Substitutions in a nanobody designed against a plant pentatricopeptide repeat protein

The target was a pentatricopeptide repeat-containing protein from flowering plants, or possibly one domain of it. Its site combined a largely hydrophobic helical surface with a neighbouring strand and loop, and the 126-residue nanobody approached it mainly through CDR3.

Target sequence: MDYHLNKGDMKSVVYCVDRGMKKGKSHARIWLPPPNVVKSIMQYFEDKKDVNGAEKFIEVLKTVQPELPTEVFEALIRTYAASGKTSPGMRLRLKMENATVNEATEKLLDQVCAE

Starting nanobody: QVQLQESGGGLVQAGGSLRLSCAASGGTSDIYIMAWFRQAPGKAREFAAGIEWDSGSTDYEDSVKGRFTISRDNAKNTMYLQMNSLKPEDTAVYYCAAGEPYYFVILEIRAMYKYWGKGTQVTVSS

Here is the predicted structure of the unmutated complex.
């Protein structure tokens, strides 16, 4: 993978992960973002076509909640589609996550799941 | 309840400088990020500069990088925006914003900010 493709994304992801990983330090309260903020973060990555950032955010979310809303996966799939990147195991992943995506997102899965 | 008060706006000629201040009061223990957003006439309110309060990490919108510097004074609960080399395009109402300590933070996302000041006008004449 070309390192330059992730330079801006890497900075954003590192910043967010560092923030999340400090919950055991001097911060008295570190909060799970409410649903509207989660949606805005996923939209941000979709607008940036930043699959790596979106995946890292989902990884952070899963450290604090084992089951994510279907809408998170819908936004992830749109981000893959917008970036031209693929995830061949995405249908299996959705099954493992118990996520039934909407019709518009389902239409993207042939593209996203391609080799 | 967190309250934010901006000051330091005004009229300045192109090429000039201004320093904005934003004083935070009330329940400031809930503040982990702060930012300046700006709204030019007829445009949406857009991110200009932001800072993580504890780490001091900053982020800037591309058009202001190298000209604007955001900083903080933890003892006074005050954020500053030093604006140098001002251009007519910088004319806007500048809003102070503050946000809660979420597990995941992106400074430029407007939804991260729960508390907002009333804004201060900056006018840059040509």
């Amino acid at each position: 993978m070309d390192y330059h493709l992730n330079k801006g994304d890497m900075k954003s992801v590192v910043y967010c992960v560092d923030r999340g990983m400090k919950k055991g330090k001097s911060h008295a309260r570190i909060w799970l973002p409410p649903p509207n903020v989660v949606k805005s973060i996923m939209q941000y990555f979709e607008d940036k076509k930043d699959v790596n950032g979106a995946e890292k955010f989902i990884e952070v979310l899963k450290t604090v909640q084992p089951e994510l809303p279907t809408e998170v996966f819908e936004a992830l799939i749109r981000t893959y589609a917008a970036s031209g990147k693929t995830s061949p195991g995405m249908r299996l992943r959705l099954k493992m996550e118990n996520a039934t995506v909407n019709e518009a997102t389902e239409k993207l899965l042939d593209q996203v799941c391609a080799e | 309840q967190v309250q934010l008060q901006e000051s330091g706006g005004g009229l300045v000629q192109a090429g000039g400088s201004l320093r904005l201040s934003c004083a935070a009061s009330g329940g400031t223990s809930d503040i982990y990020i702060m930012a300046w957003f700006r709204q030019a006439p007829g445009k949406a309110r857009e991110f200009a500069a932001g800072i993580e309060w504890d780490s001091g990490s900053t982020d800037y919108e591309d058009s202001v990088k190298g000209r604007f510097t955001i900083s903080r004074d933890n003892a006074k609960n005050t954020m500053y925006l030093q604006m140098n080399s001002l251009k007519p395009e910088d004319t806007a109402v500048y809003y102070c914003a503050a946000g809660e300590p979420y597990y995941f933070v992106i400074l430029e996302i407007r939804a991260m900010y729960k508390y907002w000041g009333k804004g201060t006008q900056v006018t840059v004449s040509s």

All structures and binding effects here were computed, and only experiments could confirm them. Residues are numbered sequentially along each chain, not by an antibody scheme. Each mutant was made from, and compared with, the best nanobody so far, called the template.

The first mutant was Asp54Gln/Ile109Phe. Asp54 in CDR2 had no stable contact, while Ile109 in CDR3 rested on the target's helical Ser40, Ile41 and Tyr44. Predicted binding came out far weaker than for the template, and the complex could not be modelled reliably. A phenyl ring may have been too bulky against the helix, although the two substitutions could not be judged separately.

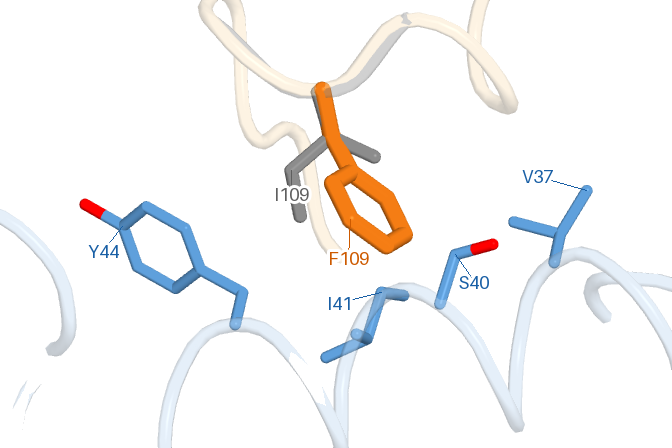
Ile109Phe overlaid on the earlier pose near target Val37, Ser40, Ile41 and Tyr44, with the old side chain gray, the new one orange and the target's residues blue. The close-ups each come from a single predicted structure, whose polar contacts are dashed; the text goes by what most predictions agree on, which may be fewer bonds.

Ile109Thr changed the same helix-facing residue alone. This variant was predicted to lose much of its affinity and had no dependable pose. Threonine keeps the branching of isoleucine but is shorter and polar, so it probably covered the target's Ile41 and Tyr44 poorly.

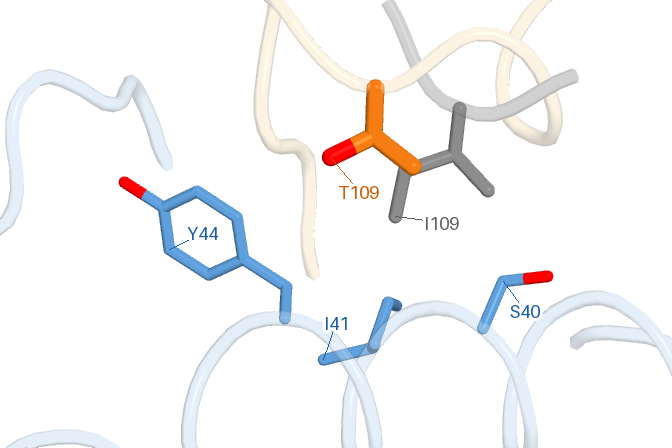
Ile109Thr beside target Ser40, Ile41 and Tyr44.

Phe104Leu replaced a CDR3 ring lying among the target's Ile41, Phe45, Phe57 and Val60. The prediction classed it as strongly affinity-reducing, with no clear binding mode. Leucine is also hydrophobic, so greasiness alone was apparently not enough in this template.

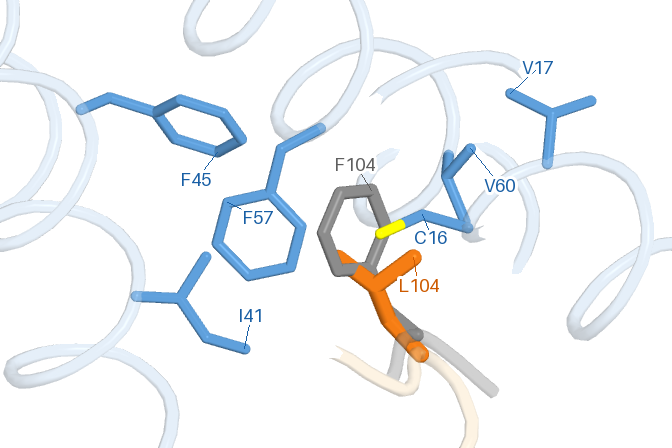
Phe104Leu overlaid on the earlier pose among target Ile41, Phe45, Phe57 and Val60.

Met112Phe altered a CDR3 residue that touched the target's Val37 and Ile41. Placed in the template, it shifted predicted binding very unfavorably, and the pose became uncertain. Flexible methionine can bend to fit a helix surface, which a rigid ring may have been unable to do.

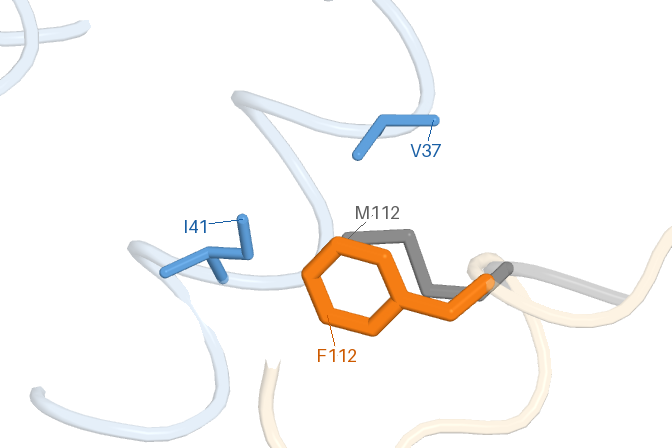
Met112Phe next to target Val37 and Ile41.

Pro101Ala removed a CDR3 proline that lay against Ile30 and Trp31 of the target's strand. What followed was looser predicted binding. The nanobody moved, and alanine only grazed the target's Arg19 and Trp31. Proline had probably supplied both a packing surface and a stiff backbone.

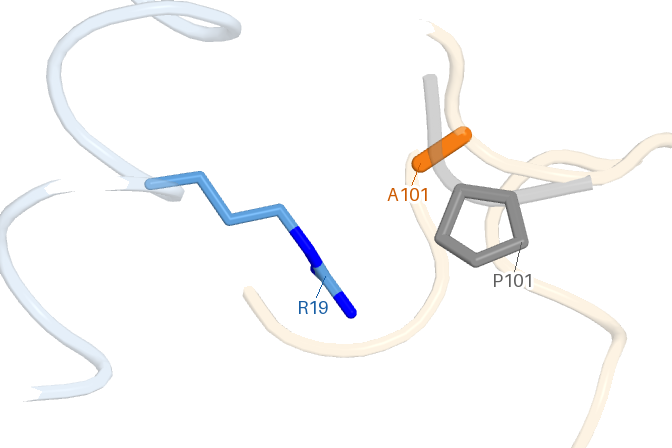
Pro101Ala near target Arg19, with the old binder overlaid on the new pose.

Tyr103Ile changed a CDR3 residue that shared a backbone hydrogen bond with the target's Trp31 and contacted Trp31, Leu32 and Val64. Predicted binding came out stronger, and this mutant became the template. In a shifted pose, Ile103 kept that bond, added a backbone bond to target Tyr15, and packed against Trp31, Val60 and Val64. The nanobody's Val105 gained a backbone bond to target Val13, Phe104 reached target Val14, and Asp59 formed a salt bridge with target Lys11. Isoleucine favors an extended backbone, so it may have helped CDR3 pair with the target's strands while filling a hydrophobic space.

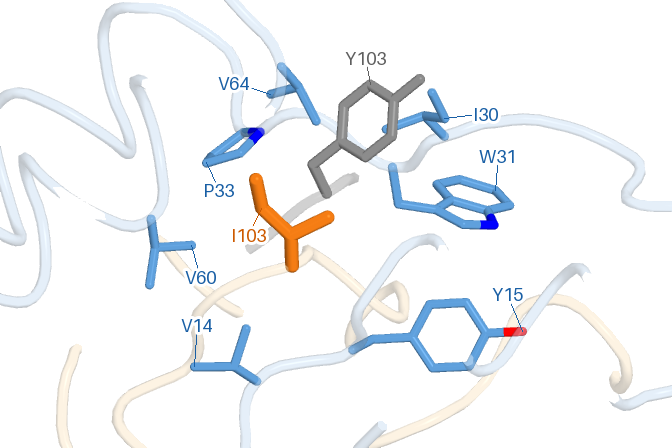
Tyr103Ile among target Tyr15, Trp31, Val60 and Val64.

Ile106Leu rearranged a CDR3 side chain that touched the target's Ser12, Tyr44 and Phe45. The variant was expected to lose affinity. Leucine met target Ile41, Tyr44 and Phe45, but the pose moved, and the Asp59 salt bridge and the contact of Phe104 with target Val14 disappeared. The two isomers are the same size, so the position of the branch probably mattered.

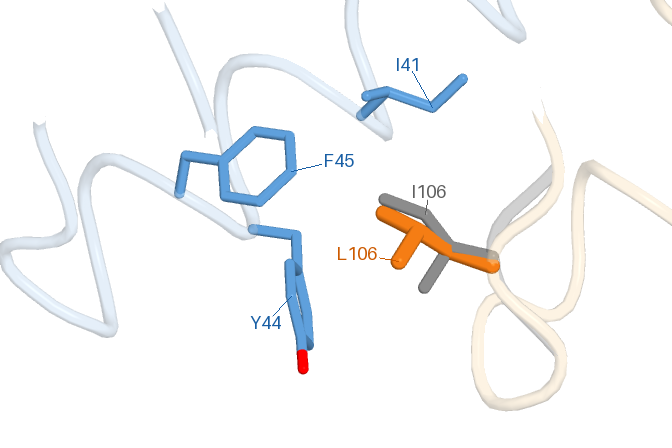
Ile106Leu against target Ile41, Tyr44 and Phe45, with the old binder overlaid on the new pose.

Ile103Gln put an amide where isoleucine had bonded to the backbone of target Tyr15 and Trp31 and touched Val60 and Val64. The prediction classed it as affinity-reducing. In a displaced pose, glutamine contacted target Ile30 and Val60, and the backbone bonds of nanobody residues 103 and 105 were gone. A flexible polar side chain seemed ill suited to holding this segment against a hydrophobic surface.

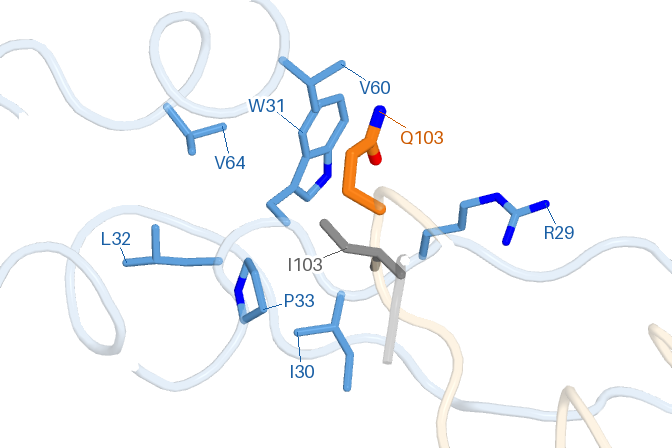
Ile103Gln near target Ile30, Trp31, Val60 and Val64.

Tyr102Phe removed the hydroxyl from a CDR3 ring resting on the target's Pro33, Pro34 and Val37. It left predicted binding about where it was, and the template was retained. The pose shifted and some contacts elsewhere lapsed, but phenylalanine touched the same residues, suggesting that the ring did the work.

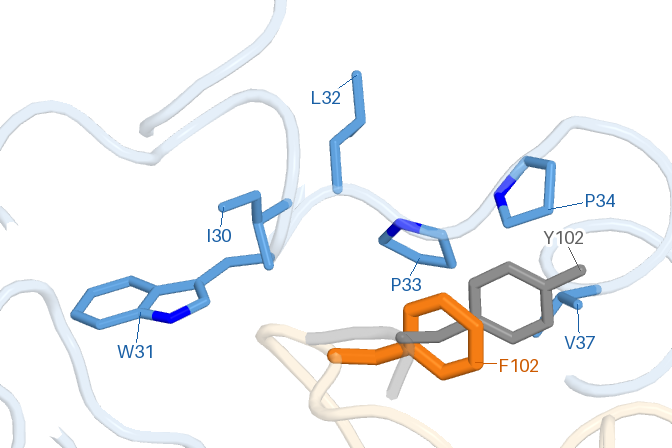
Tyr102Phe against target Pro33, Pro34 and Val37.

Tyr102Asp exchanged that ring on the target's prolines for a short acid. The result was much looser predicted binding. Aspartate merely brushed target Tyr15, Cys16, Trp31, Pro33 and Val37. Aromatic faces stack well on proline, whereas a carboxylate would offer little surface and be costly to strip of water.

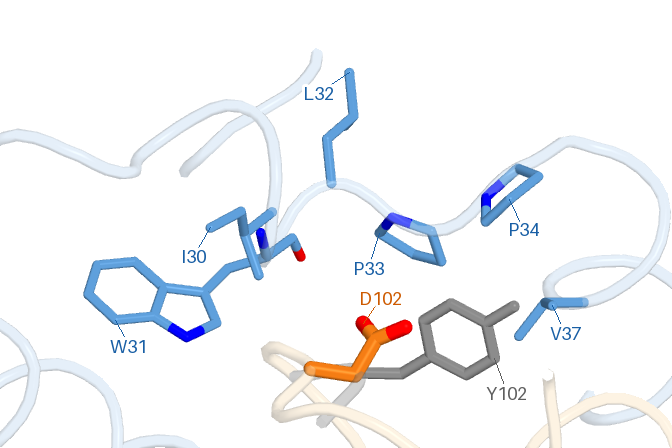
Tyr102Asp near target Trp31, Pro33, Pro34 and Val37.

Met112Trp enlarged the nanobody residue lying on target Val37 and Ile41. Predicted binding came out far weaker, with no trustworthy pose. Together with the phenylalanine result, this suggested little room there for an aromatic ring.

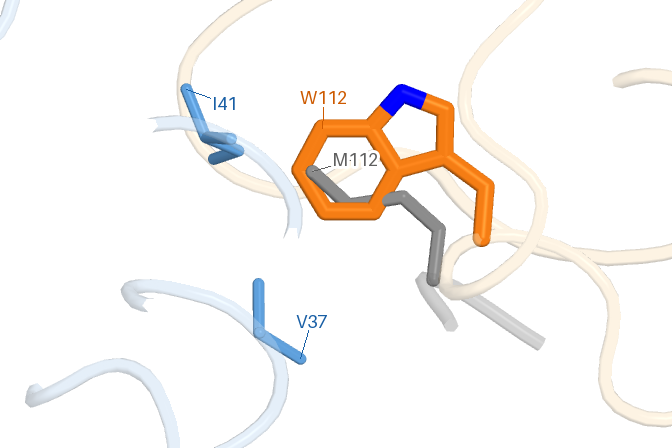
Met112Trp next to target Val37 and Ile41.

Ser57Tyr changed a CDR2 residue that in this template only skimmed the target's His4. The variant was predicted to keep roughly the same affinity and was not carried forward. Tyrosine found no lasting partner. The nanobody's Asp59 salt bridge and Val105 backbone bond were also lost, so neither seemed essential alone.

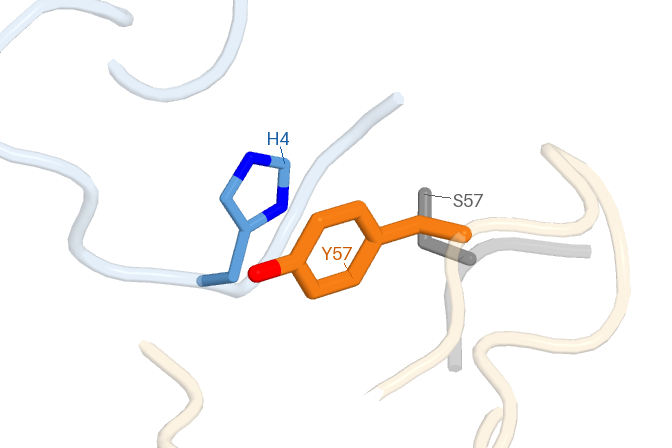
Ser57Tyr near target His4.

Ser29Glu introduced an acid at a CDR1 position with no regular target contact. The prediction classed it as affinity-enhancing, and it became the template. The pose shifted and Glu29 lay against target Lys23, while Phe104 and Val105 lost their contacts with target Val14 and Val13. Opposite charges may have helped, but no salt bridge to Lys23 was seen, and the contacts did not fully explain the gain.

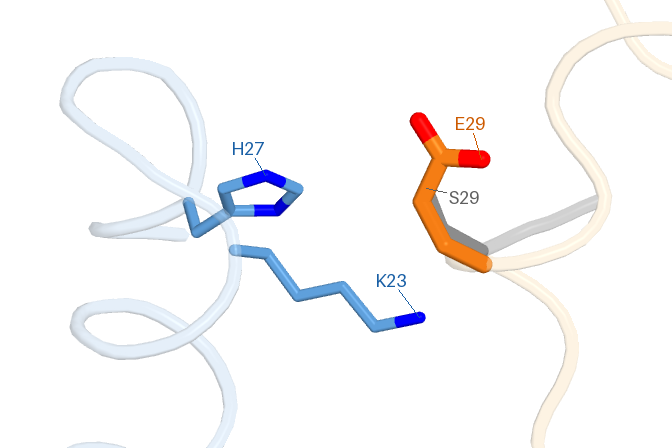
Ser29Glu near target Lys23 and His27, with the old binder overlaid on the new pose.

Ile103Pro/Glu108Arg changed two CDR3 residues. Ile103 now touched target Val13, Val60 and Val64 and bonded to the backbone of Trp31, while Glu108 lay against target Tyr44 and hydrogen-bonded to it. The pair shifted predicted binding very unfavorably. In an altered pose, Pro103 bonded to target Val17 in place of Trp31, and Arg108 scarcely reached Tyr44. Proline lacks the backbone NH used in strand pairing and arginine reverses the charge, so either could have been responsible.

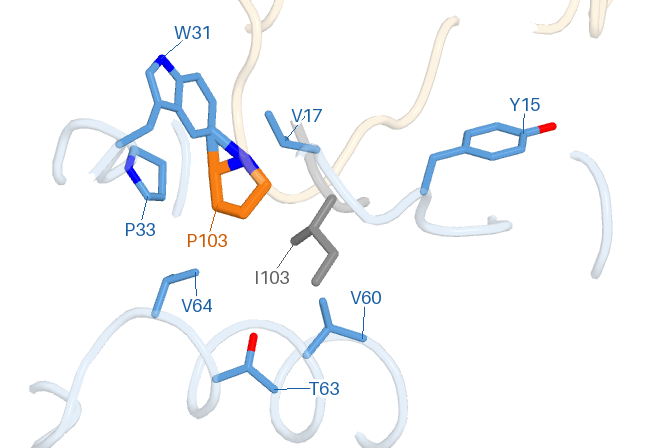
Ile103Pro among target Val17, Trp31, Pro33 and Val64.

Tyr32Met replaced a CDR1 ring that in this template contacted the target's Asn6. Looser binding was predicted. The nanobody moved, bringing Met32 onto target Tyr15 and Ile106 onto target Val13. These contacts offered no clear reason for the loss.

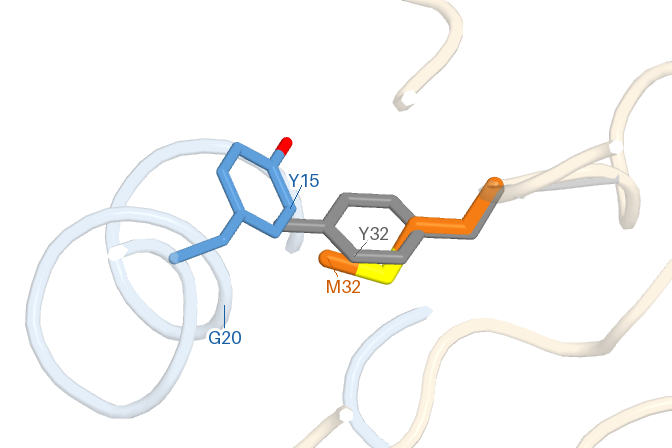
Tyr32Met near target Tyr15 and Gly20, with the old binder overlaid on the new pose.

Glu100Pro/Phe104Val again changed two CDR3 residues. Glu100 had no persistent contact, whereas Phe104 touched the target's Tyr3, Ile41, Phe45, Lys56, Phe57 and Val60. Predicted binding came out stronger, and both substitutions entered the template. In the new pose, Pro100 and the nanobody's Lys114 lay against target Trp31, and Val104 sat among target Tyr15, Met21, Phe57 and Val60. Proline may have stiffened the loop, and valine may have suited an extended backbone better than leucine had. Neither was tried alone, however, and the template had changed since Phe104Leu.

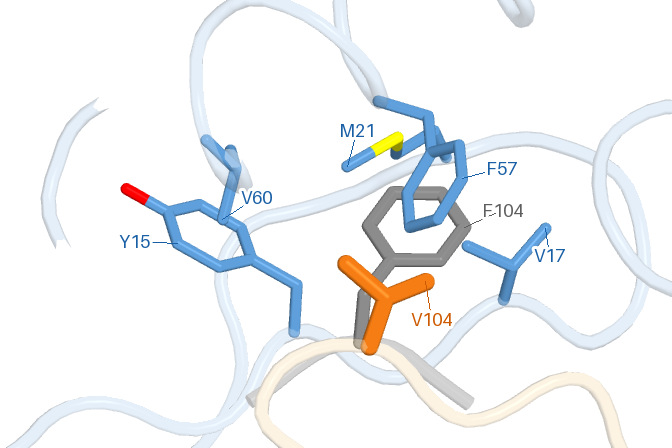
Phe104Val among target Tyr15, Met21, Phe57 and Val60, with the old binder overlaid on the new pose.

Tyr102Glu placed a longer acid at the nanobody position that now covered target Trp31, Leu32, Pro33, Pro34 and Val37. The variant was predicted to lose a great deal of affinity and could not be positioned with confidence. As with aspartate, a charge seemed unable to replace the ring on this nonpolar patch.

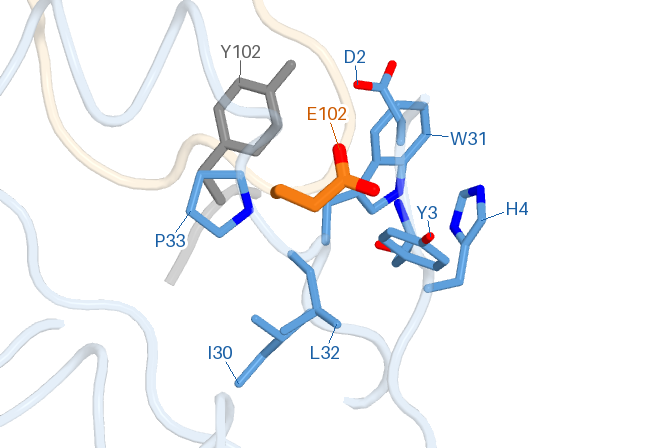
Tyr102Glu overlaid on the earlier pose near target Trp31, Leu32 and Pro33.

Leu107Pro changed a CDR3 residue in only marginal contact with target Val17. The prediction classed it as affinity-neutral, and the template stayed. The pose shifted and proline made no consistent contact, which suggested that this side chain contributed little.

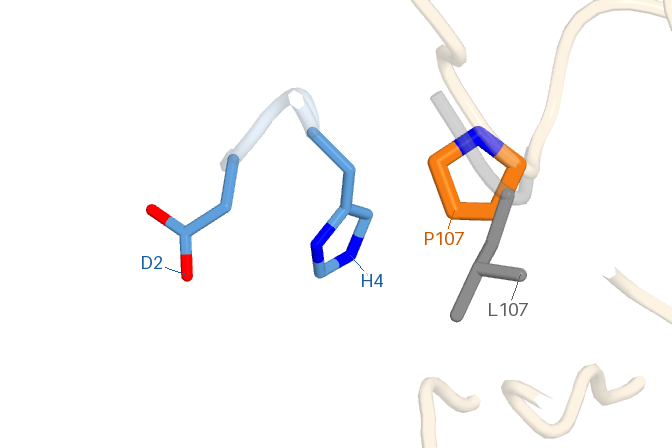
Leu107Pro near target Asp2 and His4, with the old binder overlaid on the new pose.

The best design overall carried Ser29Glu/Glu100Pro/Tyr103Ile/Phe104Val. Its predicted binding was far better than that of the starting nanobody, and its interface was modelled with confidence.

Final nanobody: QVQLQESGGGLVQAGGSLRLSCAASGGTEDIYIMAWFRQAPGKAREFAAGIEWDSGSTDYEDSVKGRFTISRDNAKNTMYLQMNSLKPEDTAVYYCAAGPPYIVVILEIRAMYKYWGKGTQVTVSS

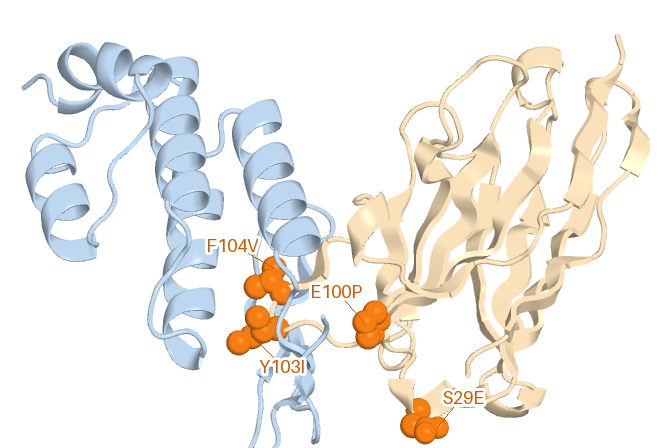
The whole final complex, with the target pale blue, the binder pale orange and the side chains that differ from the start as orange spheres.

The predictions favored a hydrophobic CDR3 that paired its backbone with the target's strands and then covered the helices. In the final model, the nanobody's Pro101 and Ile103 bonded to the backbone of target Trp31, Ile103 to that of Tyr15, and Val105 to those of Tyr15 and Val17. Nanobody position 101 did better with proline than alanine, 102 needed an aromatic ring over target Pro33 and Pro34, and 103 did best with isoleucine against target Val60 and Val64. Valine at 104 was supported only together with proline at 100. Along the target's Val37 to Phe45, the predictions favored keeping the nanobody's Ile106, Ile109 and Met112. At the edge, they favored glutamate at 29, though its contact was absent from the final model, and tyrosine at 32, while 57 and 107 tolerated the changes tried. They argued against acids at 102, polar side chains at 103 or 109, aromatic bulk at 112, and assuming that leucine can stand in for another hydrophobic residue.